Q: The target is a bacterial SUF system NifU family Fe-S cluster assembly protein: MTEEWKALILDHYKNPRAYGELEDFTTTSEQHNRTCGDHVKVYAQQGVLGRFGFIGAGCSLCLASASLMMELVQDKTKAEVSVIAEEFRQMWEGGLAEGETRDAWKALAGLRAYPVRSRCVKLAWQALDEILLSWV

The starting binder is a nanobody: QVKLQQSGGGLVQPGGSLRLSCAASESIDSLSGMGWYRQAPGNQRELVATINNFPGKYYADSVKGRFTISRDNAKNTVYLQMNNLEPGDTAVYYCNLKIDYLFGDDIHYWGQGTQVTVSS

Predicted starting complex, target first:
């Protein structure tokens, strides 16, 4: 993992994007990792373009992953968000080649070396999957 | 090895207030988080509140608006102000320190536990 990607993760932990409850949300998803005490609650306004926010407690990687997700999915259609969620899953499971064009994937891919941390990284994305199921 | 010393707690009537304190034996870096969990008899330990350097604070829905977590970095101490206490808040409260090794696995330290009892 290069210093550039470590710095990106740290920035998202310290300066999380779209942190906070979304005032006019249509749905929420709350996910827990009881093993390490991580909690994430994602808020969504499910319109033609999605608007998102999140709150959480947990490790730096849980919060950074959620923040990266917010940056990617904000103001996107349901179809675009679905593609992003699928890209994350493929990246994490090793289906995408190293050196993908999104900086988020380049940064998160290195964390696959820490298998205990995988639950922390995935938590927000599990919340997103639940939101997508209810998005008409 | 980090030690967490808790203080506060006790017996209080419904609607009352208590303040819990938890002092860490060592300086706590910017990546580490502190929080409060509670466990009532027969239940699993549940998260109550946490505080990080950024973005700050998280509260369980059951305590939101009634409890406030705060941190004094100079004293390596975290506080839980508990207002409008209800019988359902009765539990042993545990302070937690999570050492976040950004590119490694986390380590958790726990305080000894403090009984809070809300009873008329």
């Amino acid at each position: 993992m290069t210093e550039e990607w470590k710095a990106l993760i740290l920035d998202h932990y310290k300066n999380p994007r779209a942190y906070g409850e979304l005032e006019d949300f249509t749905t929420t998803s709350e996910q827990h990792n009881r093993t390490c005490g991580d909690h994430v609650k994602v808020y969504a306004q499910q319109g033609v373009l999605g608007r998102f926010g999140f709150i959480g407690a947990g490790c730096s990687l849980c919060l950074a992953s959620a923040s990266l997700m917010m940056e990617l999915v904000q103001d996107k259609t349901k179809a675009e968000v679905s593609v992003i969620a699928e890209e994350f899953r493929q990246m994490w499971e090793g289906g995408l080649a190293e050196g993908e064009t999104r900086d988020a994937w380049k940064a998160l891919a290195g964390l696959r070396a820490y298998p205990v941390r995988s639950r922390c990284v995935k938590l927000a994305w599990q919340a997103l999957d639940e939101i997508l199921l209810s998005w008409v | 090895q980090v030690k967490l010393q808790q203080s506060g707690g006790g017996l209080v009537q419904p609607g009352g207030s208590l303040r819990l304190s938890c002092a860490a034996s060592e300086s706590i870096d910017s990546l580490s988080g502190m929080g409060w969990y509670r466990q009532a008899p027969g239940n699993q330990r549940e998260l109550v509140a946490t505080i990080n350097n950024f973005p700050g604070k998280y509260y369980a829905d059951s305590v939101k608006g009634r409890f406030t977590i705060s941190r004094d970095n100079a004293k390596n101490t975290v506080y839980l102000q508990m207002n409008n206490l209800e019988p359902g808040d009765t539990a042993v409260y545990y302070c937690n320190l999570k050492i976040d090794y950004l590119f490694g696995d986390d380590i958790h330290y726990w305080g000894q536990g403090t009984q809070v009892t809300v009873s008329s």

Where do they meet?

A: The nanobody's CDR2 lies against target strands carrying His39 and Ile55 to Ala57. Its CDR3 reaches across the target's Asp38, Cys59 and Ser60 to Arg117, while CDR1 touches the target's helical Tyr13. Numbering is sequential along each chain and follows no antibody scheme. All structures and effects on binding here are computed from a model's assessment of the interface, not measured.

Q: What happens with glycine in place of Asp105?

A: This CDR3 aspartate rests against the target's Val116. Predicted binding is about the same, so the starting sequence remains the working design. Glycine grazes the target's Arg117, and nearby contacts are both lost and gained, suggesting that the aspartate is dispensable.

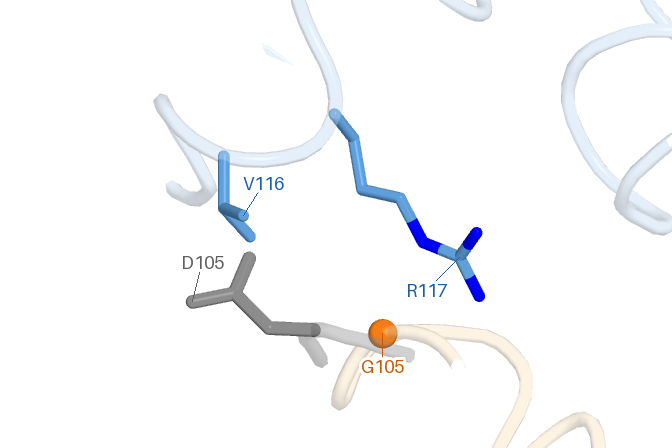
Glycine in place of Asp105 near target Val116 and Arg117, with the old side chain gray, the new residue orange and the target's residues blue. Throughout, dashed lines are the polar contacts of just the one model drawn; a bond that most other predictions lack is treated as absent in the text.

Q: And phenylalanine in place of Asp100, with tyrosine in place of Phe103?

A: In CDR3, Asp100 hydrogen-bonds to the target's Ser60 and forms a salt bridge with its Arg117. Phe103 nestles among target Met1, Lys6, Ile9, Leu111 and Tyr114. The variant is expected to be a weaker binder. It has no reliable modelled position; losing the aspartate's polar bonds may matter, but either edit could be responsible.

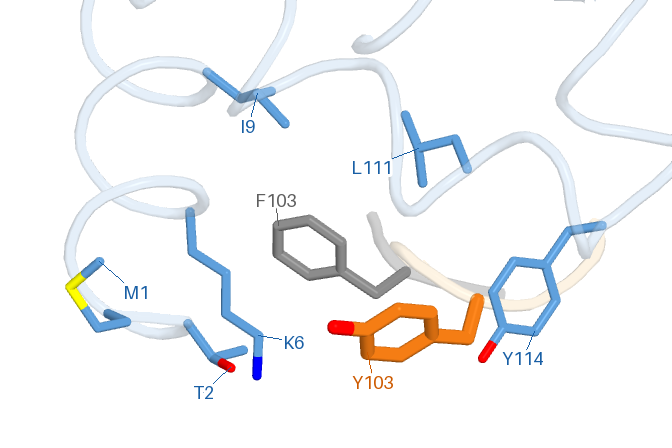
Tyrosine in place of Phe103, with target Met1, Lys6, Ile9, Leu111 and Tyr114.

Q: What about arginine in place of Leu102?

A: This CDR3 leucine contacts the target's Leu10 and Ser60, and its backbone bonds to target Arg117. The edit is predicted to destabilize the complex. The new arrangement is uncertain, but a positive charge plausibly fits poorly between a hydrophobic residue and another arginine.

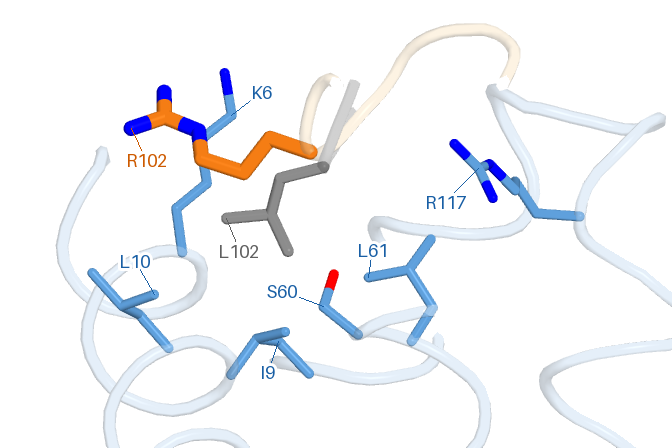
Arginine in place of Leu102, with target Leu10, Ser60 and Arg117.

Q: Phenylalanine in place of Leu31, plus serine in place of Asp105?

A: Leu31 in CDR1 leans on target Tyr13, and Asp105 on target Val116. A weaker binder is expected. The larger ring may crowd that tyrosine, though there is no dependable structure to show it and neither edit appears alone.

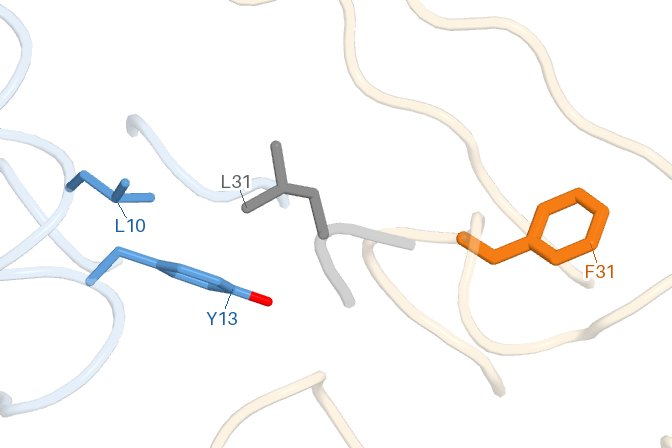
Phenylalanine in place of Leu31, overlaid on the earlier design's pose beside target Leu10 and Tyr13.

Q: How about leucine in place of Tyr101 and aspartate in place of Leu102?

A: Both old CDR3 residues bond through their backbones to the target's Arg117, and Leu102 also meets target Leu10 and Ser60. The pair is predicted to destabilize the complex. Its contacts are unresolved, but the result again suggests that charge is unwelcome at binder position 102.

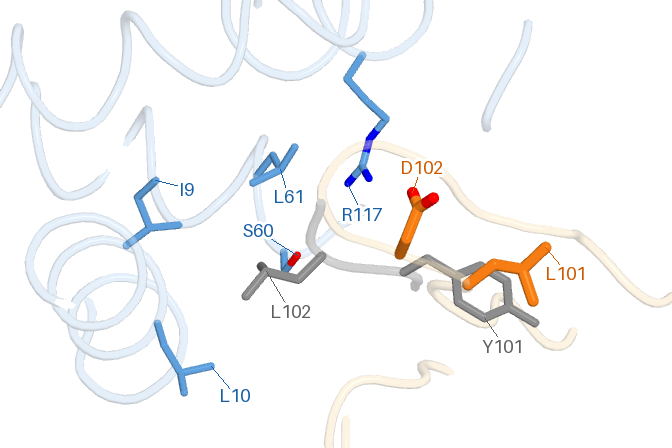
Leucine in place of Tyr101 and aspartate in place of Leu102, overlaid on the earlier design's pose near target Leu10, Ser60 and Arg117.

Q: What does glycine in place of Phe103 do?

A: It removes the ring lying among the target's Met1, Lys6, Ile9, Leu111 and Tyr114. Predicted stability is essentially unchanged, and the working design keeps phenylalanine. Glycine retains only the backbone hydrogen bond to target Tyr114, so the ring apparently contributes less than its packing suggests.

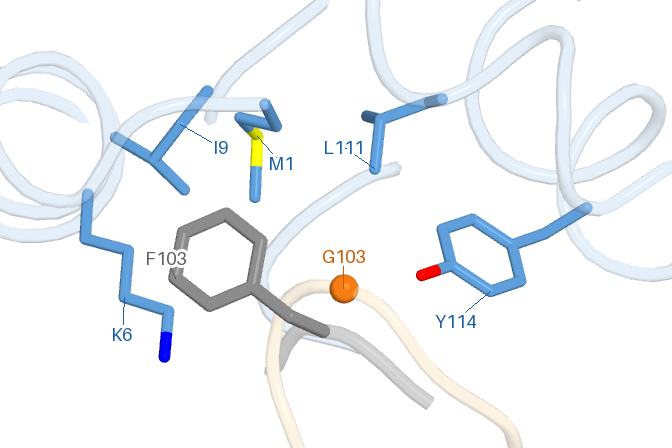
Glycine in place of Phe103, with target Met1, Lys6, Ile9, Leu111 and Tyr114.

Q: And glutamate in place of Ile107?

A: This CDR3 isoleucine has no consistent contact with the target. The variant is expected to be a stronger binder and becomes the working design. Glutamate makes no lasting contact either, so the contacts do not explain the gain.

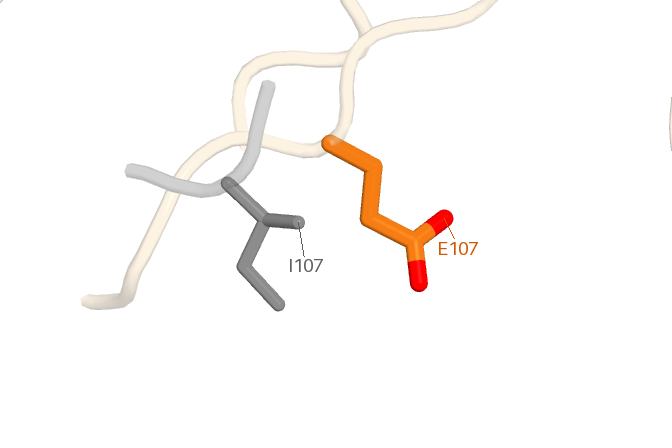
Glutamate in place of Ile107, with no target residue close enough to draw.

Q: What about asparagine in place of Gly56, with arginine in place of Lys98?

A: In the working design, Gly56 of CDR2 just brushes target Tyr19, and Lys98 of CDR3 hydrogen-bonds to the backbone of target Gly58. These edits are predicted to stabilize the complex greatly, and both are carried forward.

Asn56 settles against the target's Pro16 and Tyr19. Arg98 forms a salt bridge with the target's Asp38 and lies along its Gly58 and Cys59, though it also approaches the like charge of target Arg117. Filling the space beside the glycine and reaching the acid with a broad guanidinium group could both help; their shares cannot be separated.

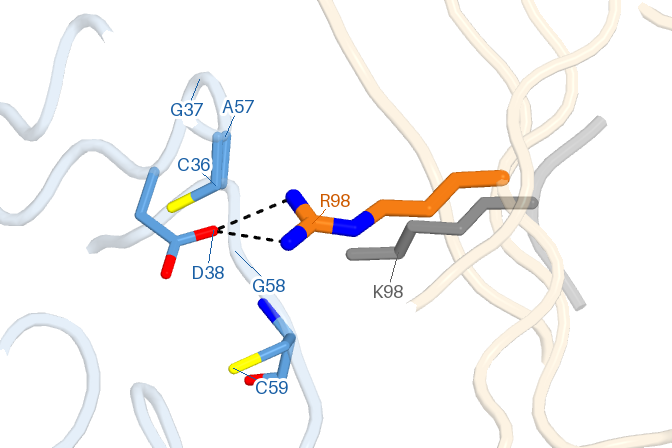
Arginine in place of Lys98, with target Cys36, Asp38, Gly58 and Cys59.

Q: Tyrosine in place of Thr50, together with glycine in place of Asp105?

A: Thr50 in CDR2 sits on target Ala57, while Asp105 now only skims target Val116. A stronger binder is expected, and both edits join the working design. Tyr50 covers the same alanine, Gly105 grazes target Arg117, and the binder's His108 gains a hydrogen bond to the backbone of target Cys36.

Target Arg117 loses its bonds to the binder's Gly104 and Asp106, but is also no longer close to Arg98. Since the glycine alone is neutral in the starting design, fuller packing by tyrosine is a plausible contributor, though unproven.

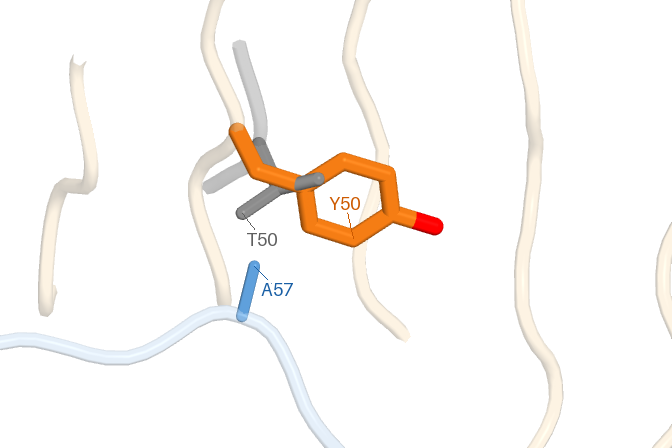
Tyrosine in place of Thr50, beside target Ala57.

Q: How do leucine in place of Phe54 and threonine in place of Leu102 fare?

A: Phe54 in CDR2 lies against the target's Tyr13 and Lys14, and Leu102 bonds through its backbone to target Arg117. Together the edits are predicted to destabilize the complex. Those contacts persist, but the binder's Asn56 loses target Pro16 and its Phe103 loses target Met1. Smaller side chains may support the loops less well.

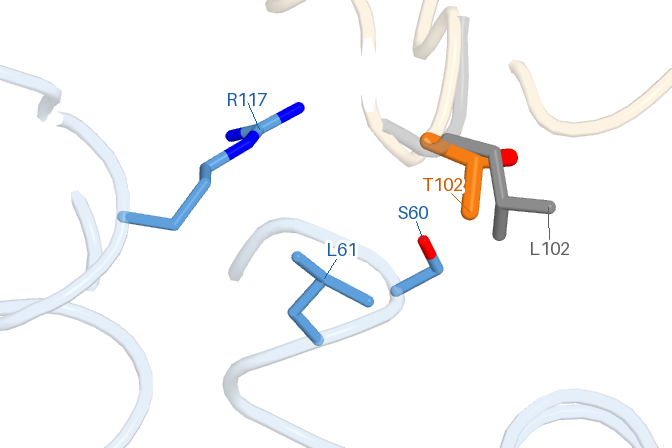
Threonine in place of Leu102, with target Ser60, Leu61 and Arg117.

Q: What about tyrosine in place of Phe54 alone?

A: The old ring contacts target Tyr13 and Lys14. The variant is expected to bind about equally well and is not adopted. Tyrosine keeps both partners, so its hydroxyl seems to add little. New CDR3 bonds to target Arg117 bring no evident benefit.

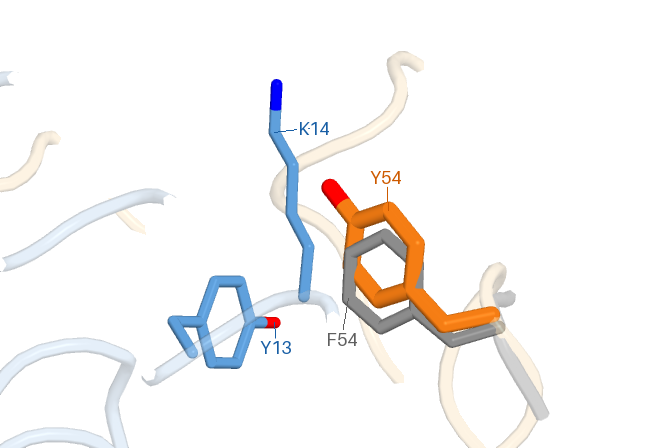
Tyrosine in place of Phe54, beside target Tyr13 and Lys14.

Q: And lysine in place of Asn56, with phenylalanine in place of Tyr58?

A: Asn56 touches target Pro16 and Tyr19. Tyr58, also in CDR2, hydrogen-bonds to the target's Glu30 and covers its His39, Ile55, Gly56 and Ala57. Predicted stability holds level, and the working design stays. Both replacements preserve the packing while the bond to Glu30 disappears, suggesting that the ring matters more than its hydroxyl.

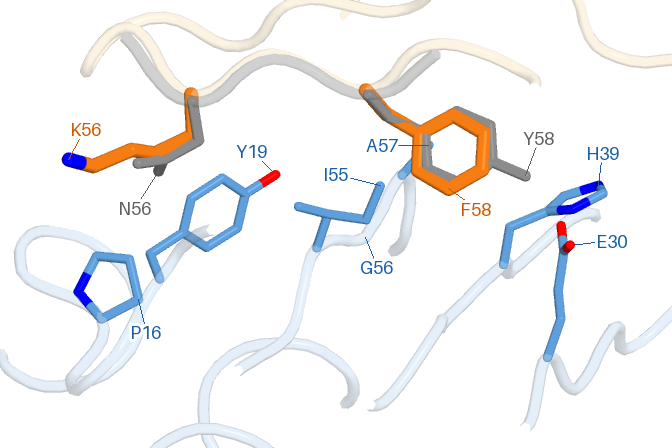
Lysine in place of Asn56 and phenylalanine in place of Tyr58, with target Pro16, Tyr19, Glu30 and His39.

Q: Arginine in place of Tyr58, plus tyrosine in place of Arg98?

A: Tyr58 covers that same strand surface. Arg98 pairs with the target's Asp38, bonds to its Cys36 backbone and rests on its Gly58 and Cys59. This variant is expected to be a much weaker binder. It cannot be placed reliably on the target; giving up both a packed ring and a salt bridge is a likely reason.

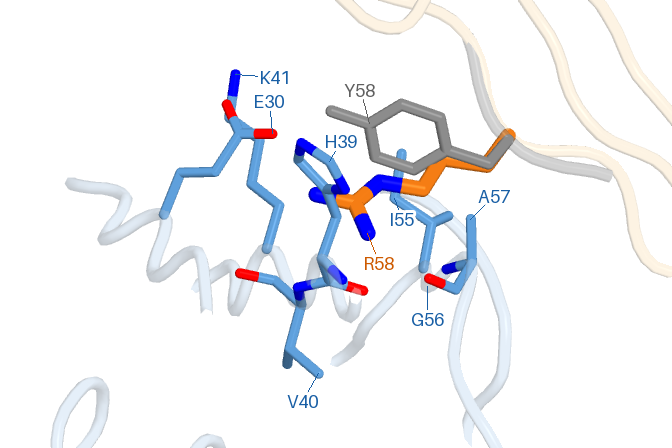
Arginine in place of Tyr58, overlaid on the earlier design's pose near target Glu30, His39, Lys41 and Ile55.

Q: What happens with arginine in place of Phe54 and leucine in place of Gly105?

A: Phe54 meets target Tyr13 and Lys14, while Gly105 scarcely reaches target Arg117. The edits are predicted to destabilize the complex. Arg54 contacts Lys14 and bonds to its backbone but leaves Tyr13, and Leu105 reaches target Val116. Packing against target Pro16 and Met1 is also lost, and these losses may outweigh new CDR3 bonds to Arg117.

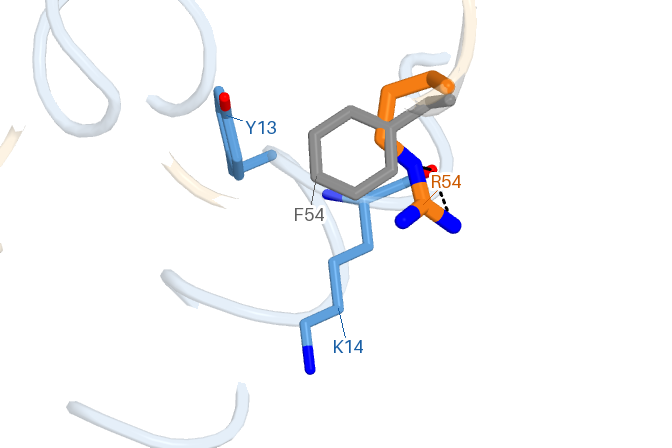
Arginine in place of Phe54, beside target Tyr13 and Lys14.

Q: And phenylalanine in place of Asn56, with glutamate in place of Gly105?

A: Asn56 rests on target Pro16 and Tyr19, and Gly105 brushes target Arg117. The expectation is a weaker binder. Phe56 adds contacts with the target's Tyr13, Phe54 and Leu63, Glu105 skims target Val116 and Arg117, and the binder's Phe103 loses target Met1. The bulky ring may shift the binder, or the glutamate may constrain its loop; the contacts do not settle it.

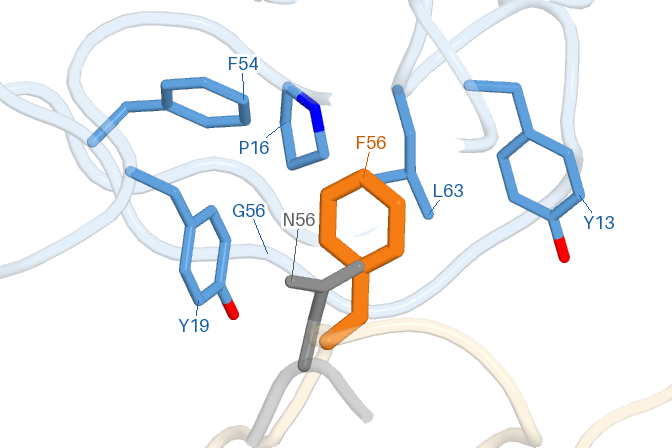
Phenylalanine in place of Asn56, with target Tyr13, Pro16, Tyr19, Phe54 and Leu63.

Q: How about asparagine in place of Asp100 and histidine in place of Gly105?

A: Asp100 hydrogen-bonds to the side chain and backbone of target Ser60, while Gly105 lies at the edge of target Arg117. Little change in binding is predicted, and neither edit is kept. Asn100 contacts target Tyr13 instead, and His105 meets target Val116. The backbone of the binder's Leu102 switches from Arg117 to Ser60, which may compensate.

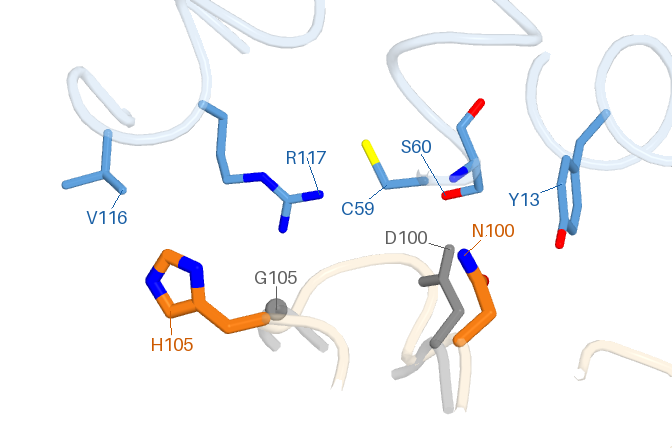
Asparagine in place of Asp100 and histidine in place of Gly105, with target Tyr13, Ser60, Val116 and Arg117.

Q: Glutamine in place of Asn56?

A: The asparagine sits against target Pro16 and Tyr19. The complex is predicted to be about as stable, so asparagine stays. Glutamine touches the same pair, suggesting room for a longer side chain but no reward for it.

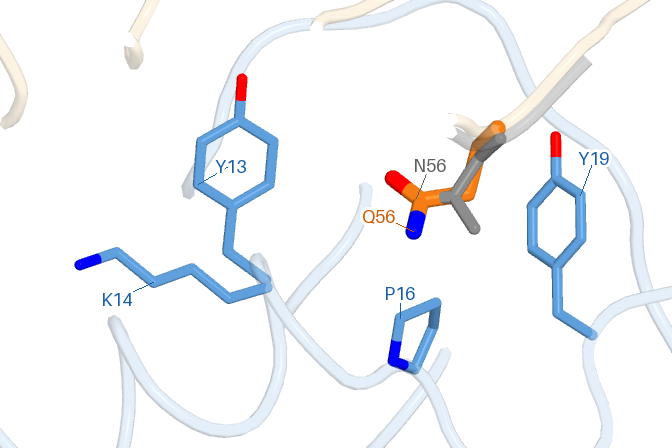
Glutamine in place of Asn56, with target Tyr13, Lys14, Pro16 and Tyr19.

Q: What about threonine in place of Gly33, with tyrosine in place of Asp100?

A: Gly33 in CDR1 has no regular target partner, and Asp100 holds target Ser60 through hydrogen bonds. The pair is predicted to destabilize the complex severely. Thr33 grazes target Tyr13 and Gly58, while Tyr100 trades the serine bonds for packing against target Cys59, Leu61 and Arg117. The binder's Arg98 and Phe103 both lose some packing, so the added bulk probably disturbs the fit of CDR3.

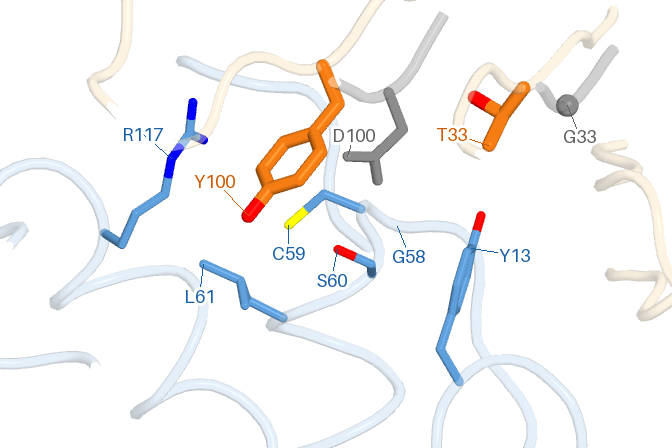
Threonine in place of Gly33 and tyrosine in place of Asp100, with target Tyr13, Gly58, Cys59, Ser60, Leu61 and Arg117.

Q: Which design comes out best overall?

A: The working design with Tyr50, Asn56, Arg98, Gly105 and Glu107 has a confidently modelled interface and is expected to be a much stronger binder than the start.

Its sequence is: QVKLQQSGGGLVQPGGSLRLSCAASESIDSLSGMGWYRQAPGNQRELVAYINNFPNKYYADSVKGRFTISRDNAKNTVYLQMNNLEPGDTAVYYCNLRIDYLFGGDEHYWGQGTQVTVSS

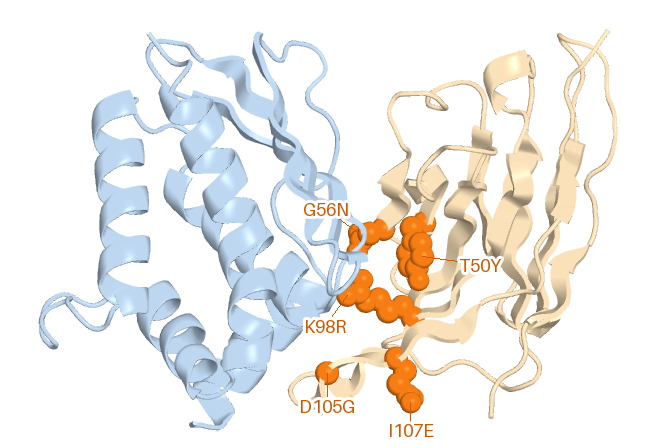
The whole final complex, with the target pale blue, the binder pale orange and side chains that differ from the start as orange spheres.

Q: So what does this target want from a binder?

A: The predictions favor aromatic packing from CDR2 beside polar contacts from CDR3. That means rings at binder positions 50 and 58 over the target's strands, and at 54 against its Tyr13 and Lys14. Binder position 56 suits asparagine, glutamine or apparently lysine against target Pro16 and Tyr19. In CDR3, they favor arginine at 98 facing target Asp38, a compact polar residue at 100 near target Ser60, and leucine at 102. Glutamate at 107 is favored without a clear contact, glycine suffices at 105, and the ring at 103 seems optional.

The predictions argue against charge at binder position 102, rings at 31, 56 or 100, losing the ring at 54, and giving up both the ring at 58 and Arg98. Most of these cautions come from paired edits, so they are less certain for any single position.